Nanobody side chains at the surface of a TrpR-like protein

A surface that mixes oily side chains, charged groups and exposed backbone poses a chemical problem: a binder has to cover the nonpolar parts while leaving each polar group a partner or access to water. The target here, the TrpR-like protein YerC/YecD from Eubacteriales, presents such a mixture across its helices and loops. The binder is a nanobody (VHH). All structures and binding changes described here are computed predictions, not laboratory observations.

Target sequence, which may be one domain of the protein: MSRIKVKRSEEMDALFQAILTLKDLDECYAFFSDLLTVQEVSAIAQRMQVARLLAEGNTYESIRRQVPVSSSTITRINTELRYGSGGYQMVLERIYPNQTPSQPSE

Starting nanobody: QWQLVESGGGLVQAGGSLRLSCTASGFNFDLARLGWYRQTAGNEREWVAFIDSRGSTTYADSVKGRFTISRDNAKNTVYLQMNSLKPEDTAVYYCAASGLFNRDKYHWGQGTPVTVSS

In silico complex, binder last:
């Protein structure tokens, strides 16, 4: 199933360039508190939490016990993890790096 | 909890074929990284084949061209098709699974023995 990606534009580049200047959590809280509503920030944070739990191998049932989220929301995030741009996995691996012993076959 | 159950092992003549299956439960199979390993007595487990969540495959040099790994997410099952079997393929075959970014945390099945007679 194809999906629509965010289209490149001067406006989008300016937004992402602004995000790229943020140096720490305090600056993130400040900028996103001005930019978004509390509800919008909370929804984005919830999507990141679900993506992490899915990537760790949790079942939908286990995730629903931990996060107040619908099965359809979990399914949409799972689809992005599997078929999306790789953006979730890229960021999650940076935040939660694996402490894997080297395996010859990998 | 993560459960993996292998089946399809047995006795086969050299040059023959076997198809191993591994049925999984207790984890999100769709995103799992899956593999097959094998072990002979007195040796460490040897990697055989790997398939990621997008279906990309890799193989150990000793089995390339003879073995094929595949997955069926609807059935929560990973397969190993083994063709042109040789006596040196004799081993206990283990199914393995991990999540996307917890790669060092493999979960294992109980194994299924394969014997290739000359």
């Amino acid at each position: 199933m194809s999906r629509i990606k965010v289209k490149r534009s001067e406006e989008m580049d300016a937004l992402f360039q602004a995000i790229l200047t943020l140096k720490d959590l305090d600056e993130c809280y400040a900028f996103f508190s001005d930019l978004l509503t509390v509800q919008e920030v909370s929804a984005i944070a919830q999507r990141m939490q679900v993506a992490r739990l899915l990537a760790e191998g949790n079942t939908y049932e286990s995730i629903r016990r931990q996060v107040p989220v619908s099965s359809s929301t979990i399914t949409r995030i799972n689809t992005e993890l599997r078929y999306g741009s790789g953006g979730y996995q890229m960021v999650l691996e940076r935040i939660y790096p694996n402490q894997t012993p080297s395996q010859p076959s990998e | 909890q993560w459960q993996l159950v292998e089946s399809g092992g047995g006795l086969v003549q050299a040059g023959g074929s076997l198809r191993l299956s591994c049925t999984a439960s207790g984890f999100n199979f769709d995103l799992a990284r899956l593999g097959w390993y094998r072990q002979t007595a007195g040796n460490e487990r040897e990697w055989v084949a790997f398939i990621d969540s997008r279906g990309s495959t890799t193989y150990a040099d000793s089995v390339k061209g003879r073995f094929t790994i595949s997955r069926d997410n609807a059935k929560n099952t990973v397969y190993l098709q083994m063709n042109s079997l040789k006596p040196e393929d004799t081993a206990v075959y283990y199914c393995a699974a991990s999540g996307l970014f917890n790669r060092d945390k493999y979960h294992w099945g109980q194994g299924t023995p394969v014997t290739v007679s000359s």

Residues are numbered sequentially along each chain, not by an antibody scheme. Every swap is made in the binder and judged against the running best, which at first is the starting nanobody.

1. Q: What does L31F, in CDR1, do? A: It gives a far poorer predicted binder. Binder L31 nestles against target L54, N78, L81 and R82, all in helices, whereas the phenylalanine variant cannot be placed on the target with confidence. Both side chains are hydrophobic, so the likely problem is shape: a broad, rigid ring may not fit where a branched leucine does. L31 stays.

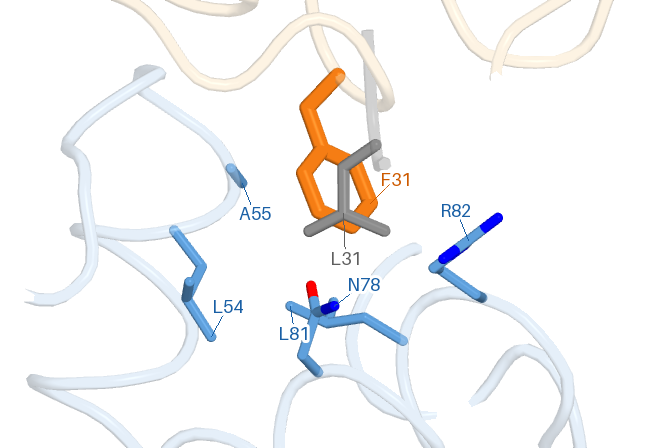
L31F is shown with the old side chain in gray, the new one in orange, and target L54, A55, N78, L81 and R82 in blue. Only one of the repeated predictions is pictured each time, with dashes for its possible hydrogen bonds; a bond that most other predictions lack is treated as absent in the text.

2. Q: How does S53D, in CDR2, fare? A: Predicted binding is weaker. Binder S53 makes a backbone hydrogen bond to target R82, and with aspartate no reliable bound arrangement emerges. An acid might seem a natural partner for that arginine, but it could also face backbone carbonyl oxygens, to which it cannot donate a hydrogen bond. The swap is dropped.

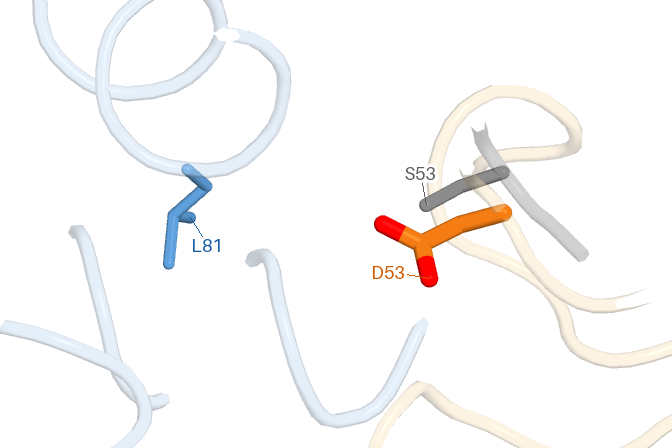
S53D is shown beside target L81.

3. Q: What follows from L100W, in CDR3? A: The variant is a poorer predicted binder. Binder L100 forms a hydrogen bond with target A55, backbone to backbone, and rests against A55 and Q89 of the target. The tryptophan variant's placement is uncertain. Its much larger side chain plausibly crowds a spot where the two backbones have to approach closely, and leucine is kept.

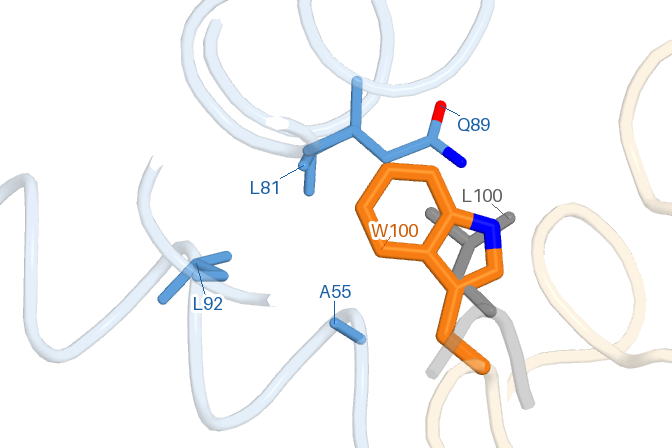
L100W is shown with target A55, L81, Q89 and L92.

4. Q: What is the effect of R33G, in CDR1? A: Predicted binding weakens. Binder R33 forms a salt bridge with target E106, while the glycine variant yields no trustworthy complex. Glycine removes the whole side chain and frees the backbone, so the cost may come from lost bulk or loop support and need not reflect the charge. The running best is unchanged.

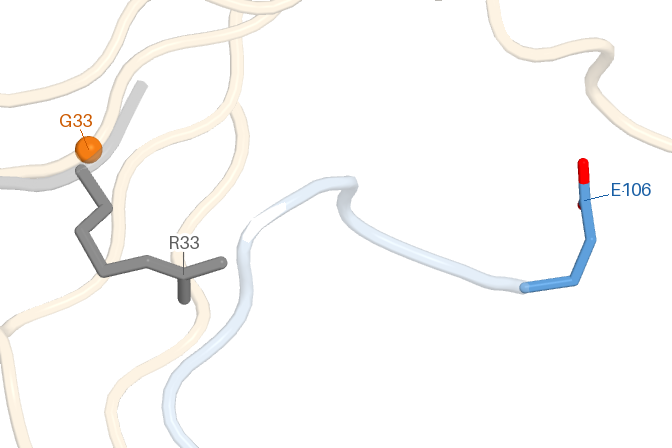
R33G is shown with target E106.

5. Q: What does L100E, in CDR3, do? A: It makes a poorer predicted binder. Leucine offers a nonpolar surface to target A55 and Q89, and the glutamate variant has no dependable position from which to read new contacts. Burying a carboxylate without a compensating partner is costly. Together with trial 3, this suggests that the position prefers a medium-sized hydrophobic residue, and binder L100 remains.

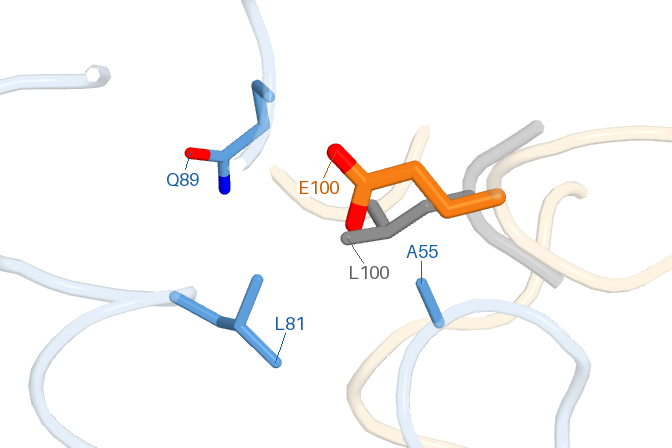
L100E is shown with target A55, L81 and Q89.

6. Q: How does D104N, in CDR3, fare? A: Predicted binding is about the same. The aspartate only grazes target T100 and P101, and the asparagine is similarly loose against target A55, N98, P101 and S102. Elsewhere, binder Y37, L100 and R103 gain packing with target P104, L81 and P101, respectively, without a net benefit. The charge at this peripheral position seems to matter little, and the swap is not carried forward.

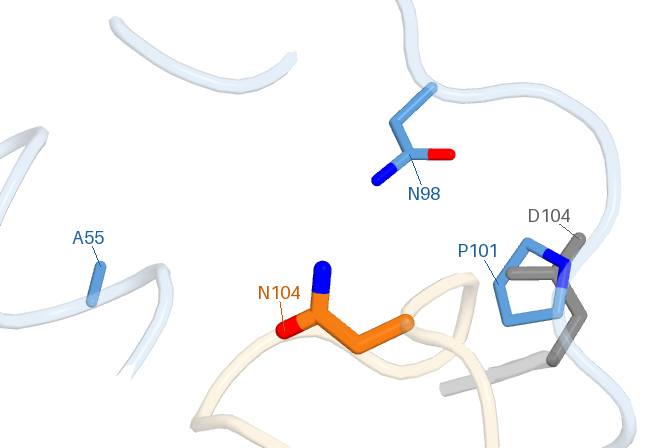
D104N is shown with target A55, N98 and P101, with the old binder laid onto the new pose.

7. Q: What happens with S53W, in CDR2? A: The variant is a comparable predicted binder. In place of serine's backbone hydrogen bond to target R82, tryptophan bonds to the backbone of target L81 and lies against target R82 and Q89. Binder D30 also gains packing and a salt bridge with target R82. However, binder R33 loses its salt bridge to target E106, and binder R54 loses its hydrogen bond to the backbone of target R82. A large ring appears to fit, with gains and losses perhaps cancelling. The running best keeps serine.

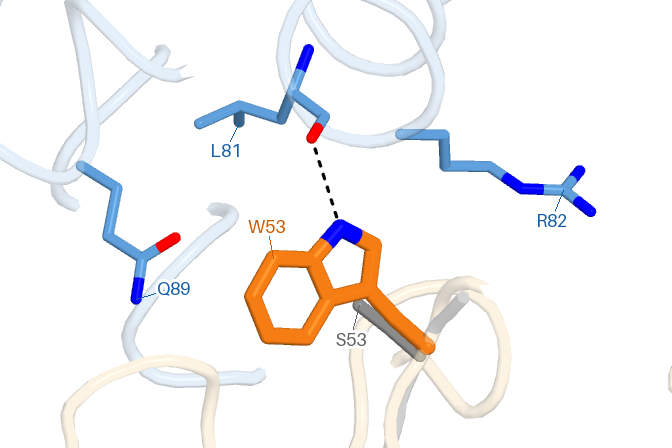
S53W is shown with target L81, R82 and Q89.

8. Q: What is the effect of L31K, in CDR1? A: Predicted binding is far weaker. Leucine's seat among target L54, N78, L81 and R82 gives way to a complex that cannot be modelled with confidence. Lysine would bring a positive charge up to the target's leucines and arginine, which probably suits neither. Taken with trial 1, this implies that both shape and nonpolar character count here. Binder L31 is retained.

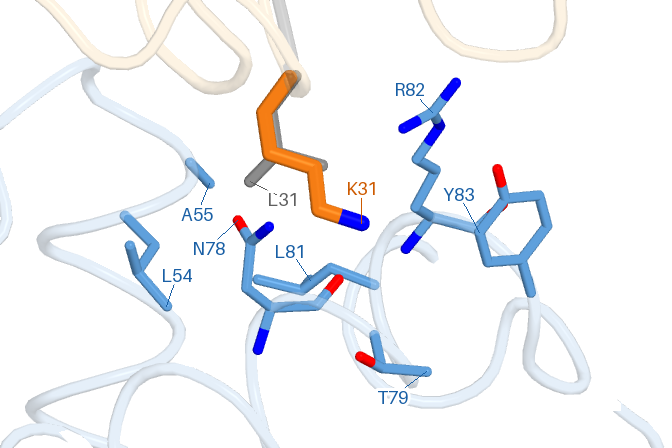
L31K is shown with target L54, A55, N78, T79, L81, R82 and Y83, with the variant laid onto the earlier design's pose.

9. Q: What does G99A, in CDR3, do? A: It gives a better predicted binder. Glycine scarcely reaches target A55, whereas alanine sits against target E56 at the end of a helix. Binder F101 gains a hydrogen bond between its backbone and that of target A55, although the salt bridge from binder R33 to target E106 is lost. The added methyl group may both fill a small gap and steady the loop for backbone pairing. The G99A variant becomes the running best.

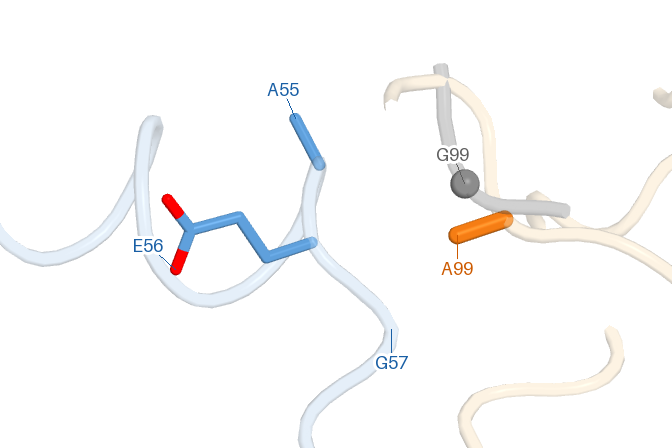
G99A is shown with target A55, E56 and G57.

10. Q: How does D104N, in CDR3, fare with G99A in place? A: Predicted binding is essentially unchanged. Binder D104 now has no lasting contact with the target, and asparagine merely brushes target Q99. Packing between binder F50 and target P104 disappears at no evident cost. Acid and amide thus look interchangeable in both backgrounds, and aspartate stays.

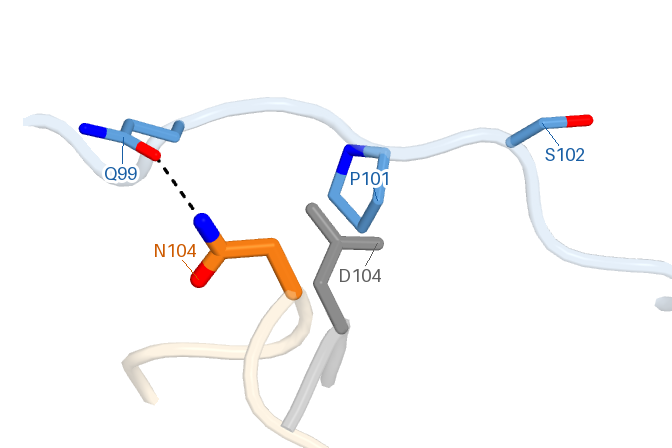
D104N is shown with target Q99, P101 and S102.

11. Q: What follows from Y106F, in CDR3? A: The result is a similar predicted binder. In the starting design, binder Y106 lies against target Q103 and hydrogen-bonds to target E106, but in the running best it only skims target P104. Phenylalanine makes equally faint contact with target S105. The hydroxyl apparently has little to do in this background, and the swap is not kept.

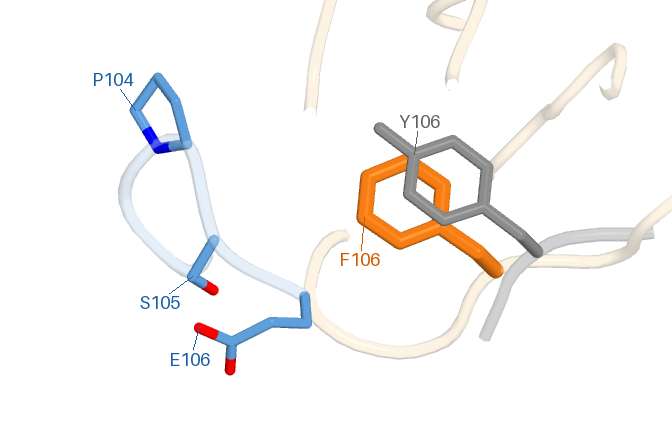
Y106F is shown with target P104, S105 and E106.

12. Q: What happens with F101I, in CDR3? A: Predicted binding is stronger. Phenylalanine lies against target A55, L92, E93 and Q99, while isoleucine fits against target A55, E56 and L92 and preserves the backbone pairing with A55. Binder R103 gains a backbone hydrogen bond to target N98, and binder F50 loses its packing with target P104. A compact, branched side chain may settle between these helical residues more easily than a flat ring. F101I joins G99A in the running best.

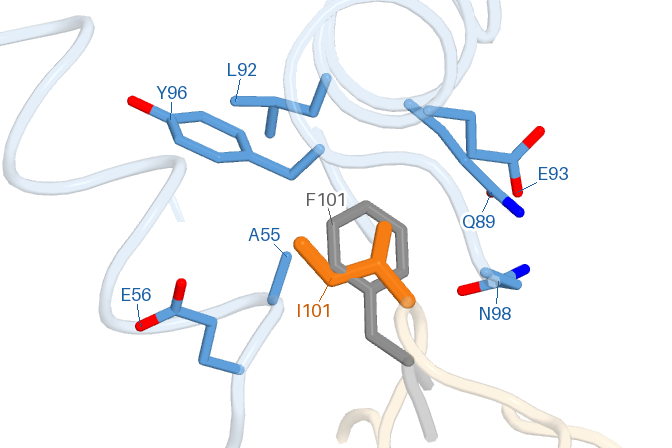
F101I is shown with target A55, E56, Q89, L92, E93, Y96 and N98.

13. Q: What is the effect of S53H, in CDR2? A: The variant is a better predicted binder. In the running best, serine has only glancing contact with target R82, whereas histidine reaches the backbone of target L81 with a hydrogen bond. A ring NH can donate to a carbonyl, as aspartate cannot. Tryptophan reaches the same backbone without a net gain, so histidine's smaller size may help, though the two are tested in different backgrounds. S53H is carried forward.

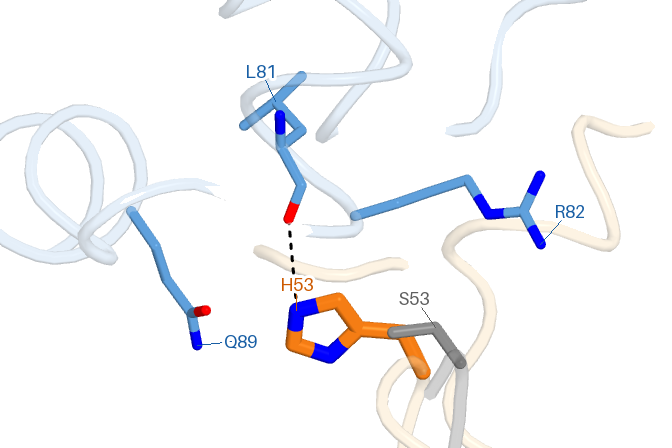
S53H is shown with target L81, R82 and Q89.

14. Q: What does T58K, in CDR2, do? A: Predicted binding stays about level. Threonine makes no persistent contact, and lysine only just reaches target S105. Packing of binder I101 with target Y96 and of binder R103 with target N98 is lost, without a clear penalty. The new charge seems to find no partner at this edge of the interface, and binder T58 remains.

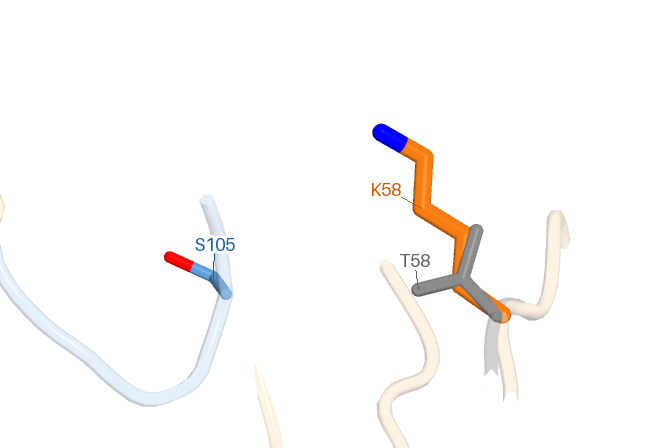
T58K is shown with target S105.

15. Q: How does D30Y, in CDR1, fare? A: It gives a poorer predicted binder. Binder D30 both leans against target R82 and forms a salt bridge with it. Tyrosine keeps the packing but cannot supply the negative charge. The charge pair is therefore the likely source of aspartate's advantage, and the swap is dropped.

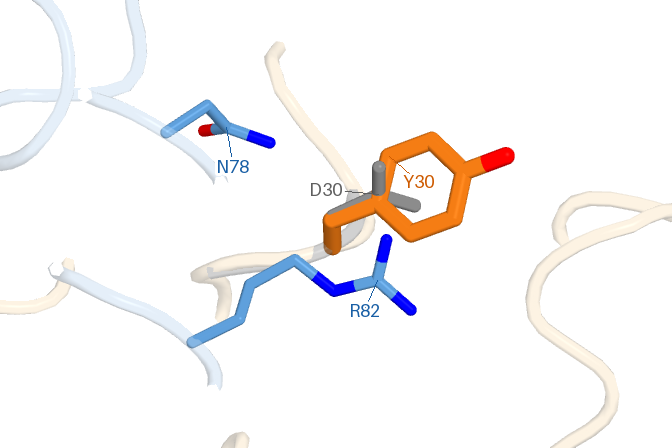
D30Y is shown with target N78 and R82.

16. Q: What follows from R33Y, in CDR1? A: Predicted binding is much the same. In the running best, binder R33 is only marginally in contact with target E106. Tyrosine hydrogen-bonds to target Q89 and rests against target S102, yet these contacts bring no clear gain. Set beside R33G in the starting background, this suggests that having a substantial side chain matters more than having a positive one. Arginine stays.

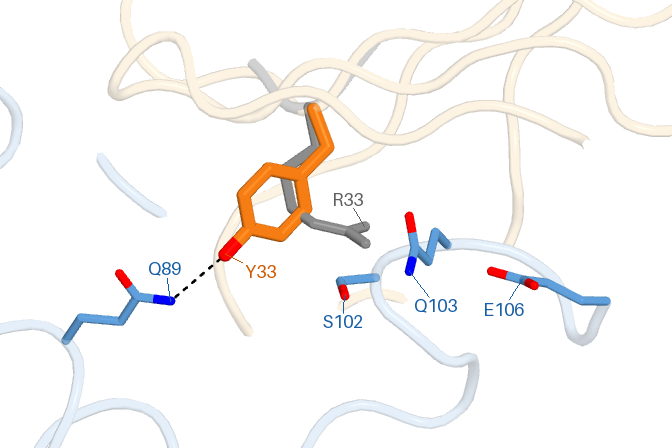
R33Y is shown with target Q89, S102, Q103 and E106.

The overall best design carries S53H, G99A and F101I. It is a far better predicted binder than the starting nanobody, and its interface is modelled with moderate confidence.

Its sequence: QWQLVESGGGLVQAGGSLRLSCTASGFNFDLARLGWYRQTAGNEREWVAFIDHRGSTTYADSVKGRFTISRDNAKNTVYLQMNSLKPEDTAVYYCAASALINRDKYHWGQGTPVTVSS

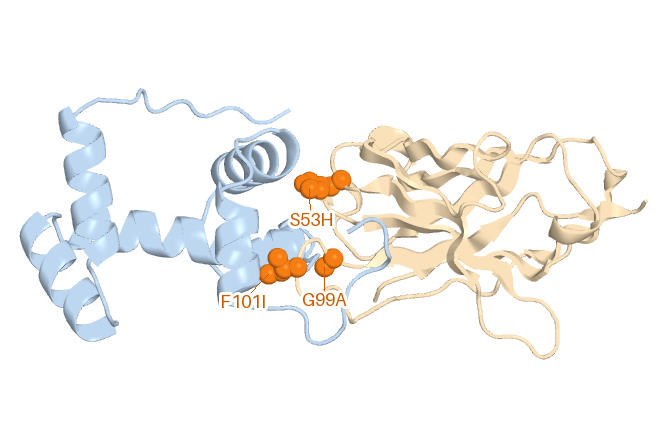
The whole final complex is shown with the target in pale blue, the binder in pale orange, and the side chains changed by S53H, G99A and F101I as orange spheres.

The predictions favor a binder whose CDR3 lies closely along the helix end at target A55 and E56. Binder L100 and I101 both pair their backbones with that of target A55, and their side chains extend the contact to target Q89, L92 and Y96. Small to medium aliphatic residues suit this stretch: alanine over glycine at binder position 99, leucine over tryptophan or glutamate at 100, and isoleucine over phenylalanine at 101.

Around target L81 and R82, the predictions favor leucine at binder position 31 for nonpolar fit, aspartate at 30 to pair with the arginine, and histidine at 53 to bond with exposed backbone. Further modelled contacts link binder N28 to target G57 and N78, binder R54 to target M1 and G84, and binder R103 to target E93 and N98, although no swap tests those binder positions.

The swaps tried at binder positions 58, 104 and 106, near the target's C-terminal tail, leave predicted binding about where it is. The choices most worth avoiding are phenylalanine and lysine at binder position 31, which bring the largest predicted losses. The predictions also disfavor tyrosine at 30, glycine at 33, aspartate at 53, and a very bulky or acidic side chain at 100.